User: What surface does this nanobody cover on its target, Arabidopsis multifunctional methyltransferase subunit TRM112 homolog B?

Target: MRLIVHNMLSCNIKGVVNKFPLRIEAEKVTVKEVDFNPDFLRYMFAKIDWKALVDGARSMEYTELPDNAPDTTTLESDETFLRKFHHALLELHLEEGSLVCPETGRKFSVSKGIPNMLLHEDEV

Starting nanobody: QLQLVESGGGLVQAGGSLRLSCTASGSPLAMGWFRQGPGKEREFVAYILVLIGETYYADSVKGRFTISRDNAKNTLYLQMNSLKSEDTAVYYCAASSRFKGEAAVWGKGTRVTVSS

Backbone model:
Amino acid sequence: MRLIVHNMLSCNIKGVVNKFPLRIEAEKVTVKEVDFNPDFLRYMFAKIDWKALVDGARSMEYTELPDNAPDTTTLESDETFLRKFHHALLELHLEEGSLVCPETGRKFSVSKGIPNMLLHEDEV
Amino acid sequence: QLQLVESGGGLVQAGGSLRLSCTASGSPLAMGWFRQGPGKEREFVAYILVLIGETYYADSVKGRFTISRDNAKNTLYLQMNSLKSEDTAVYYCAASSRFKGEAAVWGKGTRVTVSS
Repeated sequence: MRLIVHNMLSCNIKGVVNKFPLRIEAEKVTVKEVDFNPDFLRYMFAKIDWKALVDGARSMEYTELPDNAPDTTTLESDETFLRKFHHALLELHLEEGSLVCPETGRKFSVSKGIPNMLLHEDEV
Repeated sequence: QLQLVESGGGLVQAGGSLRLSCTASGSPLAMGWFRQGPGKEREFVAYILVLIGETYYADSVKGRFTISRDNAKNTLYLQMNSLKSEDTAVYYCAASSRFKGEAAVWGKGTRVTVSS
């Protein structure tokens, strides 16, 4: 599971208010290279939750992202930042672990890089 | 709003092939196929991360099924080869088009029946 996917996932238990982000308990993380595309990264920056990305990256032992989302000038001109953002968003890969509901503590497995979230469509 | 329409299900003999289609009305970031067999829980089949083209498969379908996408038609495909009776299920398309924890959207499903 890449962090771009993690940023799209939430707890689907009916009645849960604090659904997002899911907490990551990492057991196995790999790096899978993706071609660098700065225009894509600028597009994605406006759509993602920055704090969820930073917290997710830290859970996978990547600490190079700034705690606060940078301004658009940095996004347009700082290639070093864009490469760190690229690495966290796209290249970190959770192979084995768990996603944990922040409110209920319910665990959803990640096995062979696949999150077990789609088995938990709104059942409640 | 994202909507998904599946097609291509039907009756096929064991060893045969089918291709499922799923047309999206929006711009999904991730798409996949899931199935629910008789008396079974819904299970993962295949998944594509649209933006980087990365694919994942369940072990039970690896080497037999291929997920692909036609970006021009905004259509997801599942090519199913060497079909077995165990592949009999309702096949669902699912997609995510939003960040910050919005739920995935599901199609209504298409039935695949594999006869011996």

Expert: It covers a largely hydrophobic patch that includes the target's helical I4, V5, M8, F40 and M44 and loop residues I114 and L118, with charged R2, K112 and E121 nearby. Every structure and outcome here is computed rather than measured. Numbering is sequential along each chain and follows no antibody scheme.

User: What happens with binder mutations I52W, E54D and E102I?

Expert: In the parent, the best design so far, I52 and E54 rest against target R2, E54 forming a salt bridge, while E102 grazes target M8. Predicted affinity falls sharply, and the variant has no reliable pose. Tryptophan may be too bulky here, but the mutations cannot be judged separately.

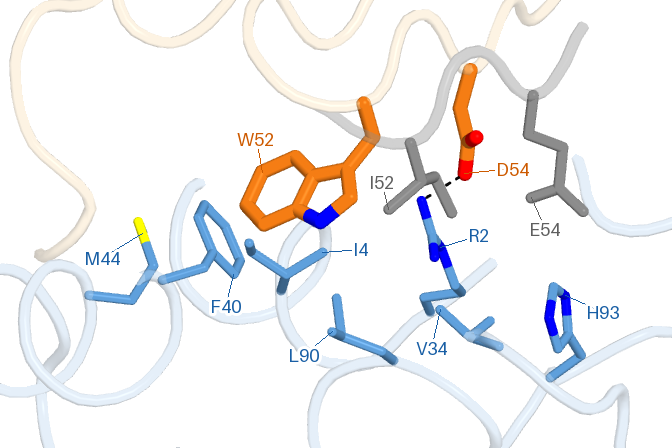
Binder I52W and E54D are shown near target R2, F40 and H93, with old side chains gray, new ones orange and target residues blue. Throughout, dashed lines are the polar contacts of just the one model drawn; the discussion ignores those that don't recur across predictions.

User: What about V50I, E54D and K100S?

Expert: Binder V50 has no consistent contact, and E54 pairs with target R2. K100 lies against target F20 and D49 and makes a backbone-to-backbone hydrogen bond with N7. The variant is a predicted loss. With no dependable placement, there are no new contacts to explain why.

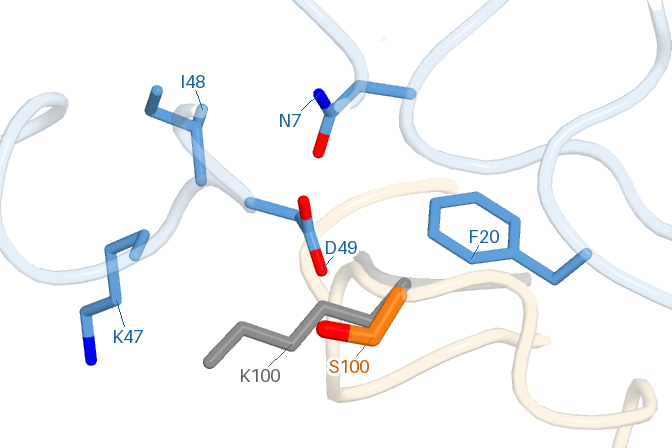
Binder K100S is shown with target N7, F20 and D49.

User: And Y47V, F99I and K100N?

Expert: Binder Y47 brushes target V5, K100 meets N7, F20 and D49, and F99 sits among target I4, N7, M8, M44, K47 and I48. This set is computed to be strongly unfavorable, leaving the pose uncertain. Isoleucine may fill that pocket less well than an aromatic ring, though the other mutations could contribute.

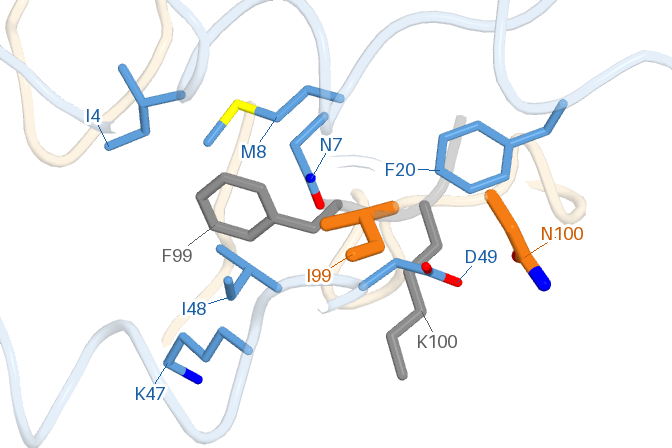
Binder F99I and K100N appear among target I4, N7, M8, F20 and I48.

User: How do R98G, K100G and E102A fare?

Expert: Binder R98 and E102 only skim target M8, while K100 has its N7 bond and contacts with F20 and D49. Predicted affinity rises, and this variant becomes the parent. G100 keeps the backbone bond without the side-chain contacts, and G98 and A102 still hardly reach M8. Trimming long charged side chains may help the loop settle around F99, but no single mutation can take the credit.

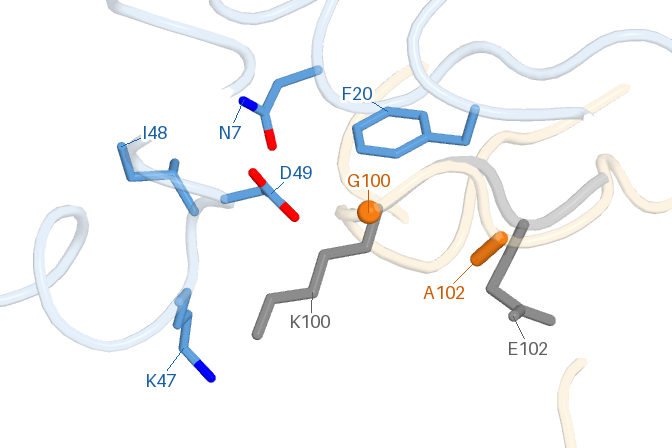
Binder K100G and E102A are shown with target N7, F20 and D49.

User: What do E54W, Y56E and G101L do on that parent?

Expert: Binder E54 bridges to target R2, Y56 hydrogen-bonds to H93, and the G101 backbone bonds to target N7 and S10. The result is a large predicted loss, with no trustworthy pose. Disturbing several polar contacts at once is a plausible cause.

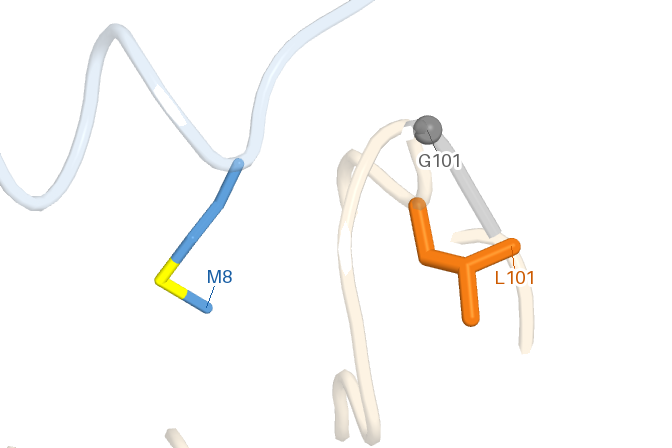
Binder G101L is shown near target M8, with the old binder overlaid on the new pose.

User: Suppose the mutations are S96A, F99V and G100W?

Expert: Binder S96 touches target M8, F99 fills its pocket, and G100 bonds to target N7. These are expected to hurt badly, and no clear pose emerges. Valine may underfill the pocket, as suspected for isoleucine, but neither substitution is seen alone.

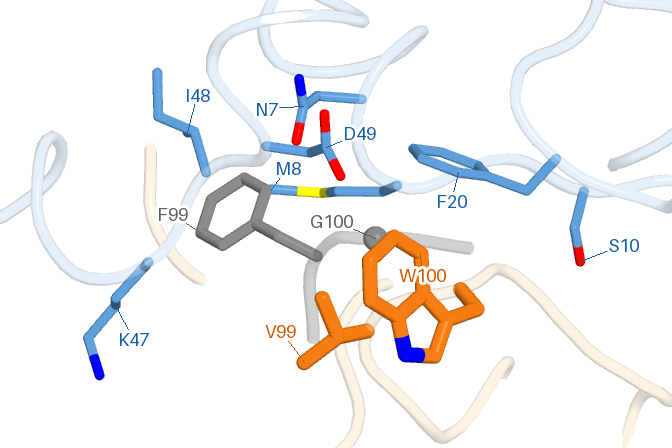
Binder F99V and G100W are drawn with target N7, M8, F20 and I48.

User: What does A30V do by itself?

Expert: Binder A30 just reaches target M8. Predicted affinity is essentially unchanged, so the parent stays. Valine contacts target M8, L118 and L119, but binder F34 loses its contact with L118, which may offset the added packing.

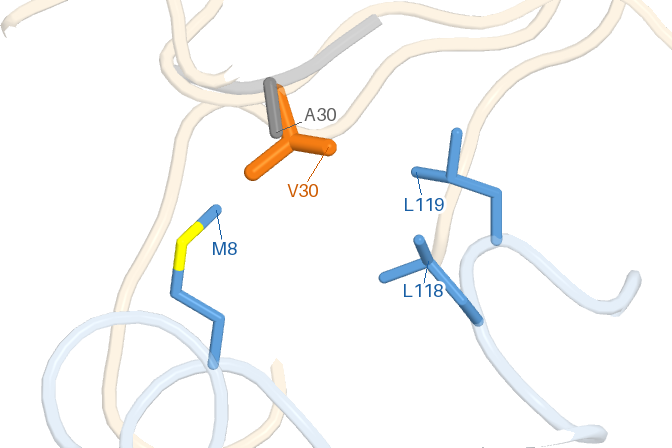
Binder A30V is shown beside target M8, L118 and L119.

User: And A30V together with E54D and S96K?

Expert: Binder A30 grazes target M8, S96 rests on it, and E54 pairs with target R2. There is a slight predicted gain, and all three carry forward. V30 packs against M8, K96 hydrogen-bonds to its backbone, and D54 keeps the salt bridge. Binder I52 also picks up target L90. Since A30V alone is neutral, the benefit probably involves the other mutations or the combination.

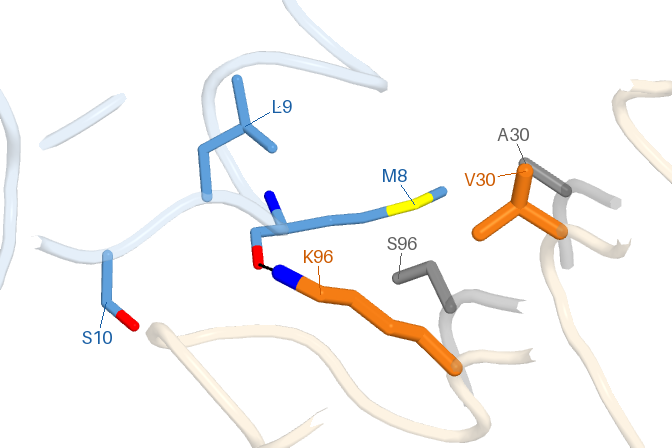
Binder S96K and A30V appear with target M8, L9 and S10.

User: What comes of L51F, I52V and F99Y?

Expert: Binder L51 contacts target F40, I52 contacts F40 and L90, and F99 occupies its pocket. The variant is computed to be unfavorable. Y99 keeps the same neighbors and F51 adds target Y43, but V52 only brushes R2 and L90. The pose shifts, adding contacts with target E121 and L118 while separating binder L29 from M8, F44 from I114, and D59 from its salt-bridge partner K112. That rearrangement may cost more than it returns.

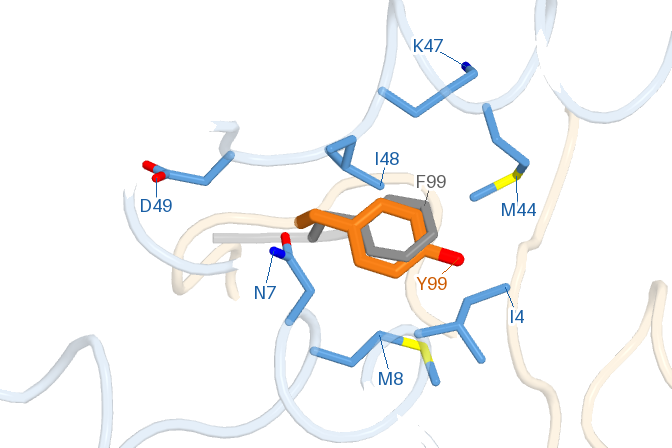
Binder F99Y is shown among target I4, N7, M8, M44 and I48.

User: How about L49I?

Expert: Binder L49 lies against V5 on a target helix. Predicted affinity falls. Isoleucine still touches V5, but despite new contacts elsewhere, binder F44, I52 and D59 lose target I114, L90 and K112, respectively. Branching closer to the backbone may alter how the binder sits.

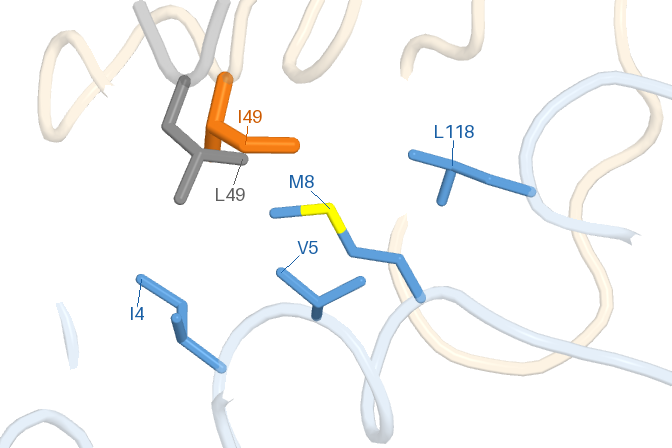
Binder L49I is drawn beside target I4, V5, M8 and L118.

User: What is the effect of G100F?

Expert: Binder G100 holds target N7 through its backbone. The mutation is expected to hurt. Phenylalanine keeps that bond and reaches target F20, I48 and D49. Among other changes, however, binder G101 loses its bond to S10, L29 loses M8, and I52 loses L90. The ring may gain its contacts by displacing the loop.

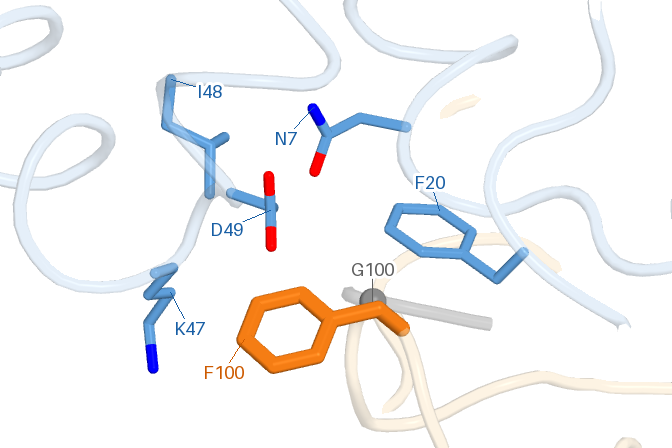
Binder G100F appears with target N7, F20, I48 and D49.

User: And G98F?

Expert: Binder G98 has only a glancing contact with target M8. This is a predicted loss. The ring engages M8 no better, and binder L29, Y47 and I52 lose packing contacts. Binder R42 meets target D122, while E41 approaches the like-charged target E123. Repulsion could contribute, but the local contacts do not explain the result.

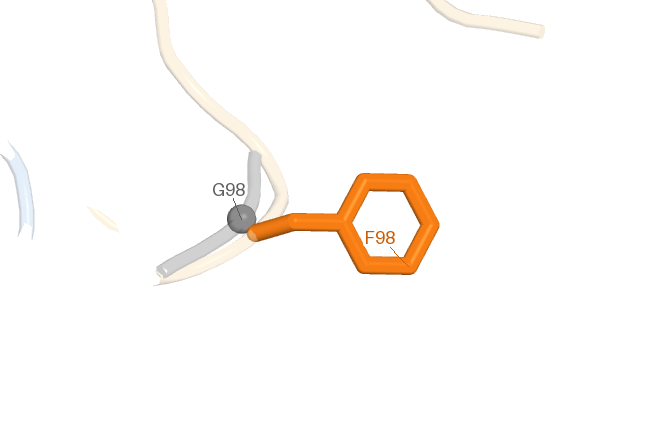
Binder G98F is shown with no target residue close enough to draw.

User: What about G101L alone?

Expert: The backbone of binder G101 hydrogen-bonds to S10 in a target loop. Predicted affinity drops. Leucine contacts target F20 instead, and although binder V30 and W106 gain contacts, L29, F44 and I52 lose theirs. Glycine probably permits the backbone shape that the S10 bond needs, which also fits the earlier variant containing G101L.

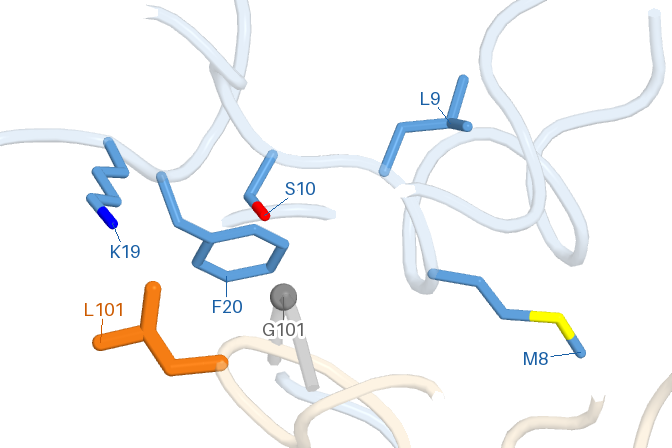
Binder G101L is shown near target S10, K19 and F20.

User: What happens with L51P?

Expert: Binder L51 rests on the target's helical F40. The mutation is computed to be favorable and is kept. Proline retains F40, while binder V30 gains target L118, L49 gains I4, and I52 gains V34. Its compact ring may hold the loop in a shape that seats its neighbors better.

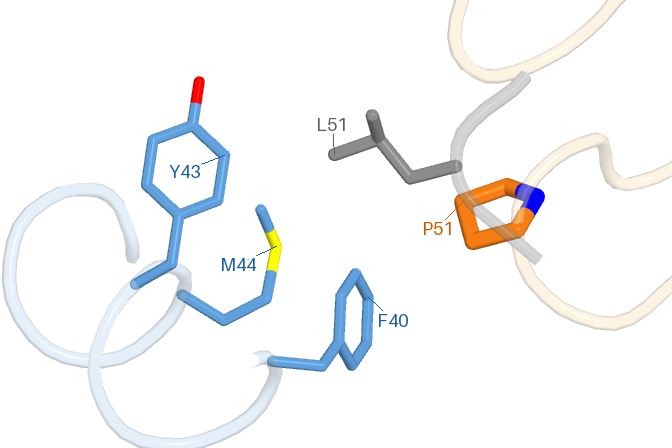
Binder L51P is drawn with target F40, Y43 and M44.

User: Which design is best overall?

Expert: It is the variant carrying A30V, L51P, E54D, S96K, R98G, K100G and E102A. It shows a large predicted gain over the start, and its interface is modelled with confidence.

Its sequence: QLQLVESGGGLVQAGGSLRLSCTASGSPLVMGWFRQGPGKEREFVAYILVPIGDTYYADSVKGRFTISRDNAKNTLYLQMNSLKSEDTAVYYCAAKSGFGGAAAVWGKGTRVTVSS

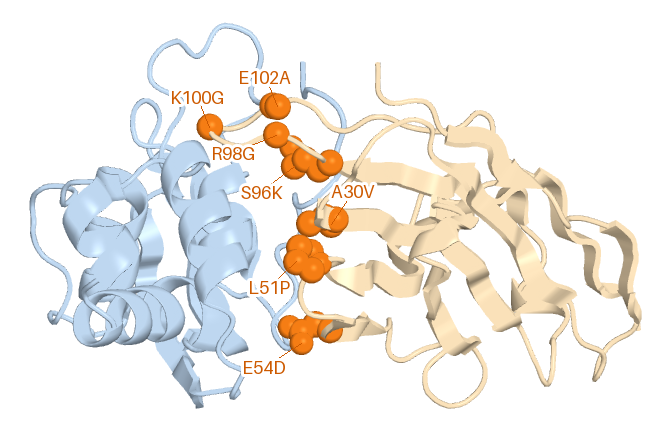
The whole final complex is shown with the target pale blue, the binder pale orange and the side chains that differ from the start as orange spheres.

User: So what does this target want from a binder?

Expert: The predictions favor closely fitted hydrophobic contacts. Binder F99 fills the pocket bounded by target I4, M8, M44 and I48. Every variant replacing it has lower predicted affinity, though each also carries other mutations. Leucine at binder 49 suits target I4 and V5, proline at 51 suits F40, and I52 meets V34 and L90. Binder L29, V30 and K96 cover target M8, while F34, F44, Y47 and W106 cover the loop bearing I114, L118 and L119.

Around that core, the favored design keeps acidic binder residues at 54 and 59 opposite target R2 and K112, and Y56 bonded to H93. Glycines at binder 100 and 101 supply backbone bonds to target N7 and S10.

The predictions argue against bulky side chains at binder 98, 100 and 101, against isoleucine at 49, and against gaining local contacts at the expense of those across the rest of the interface.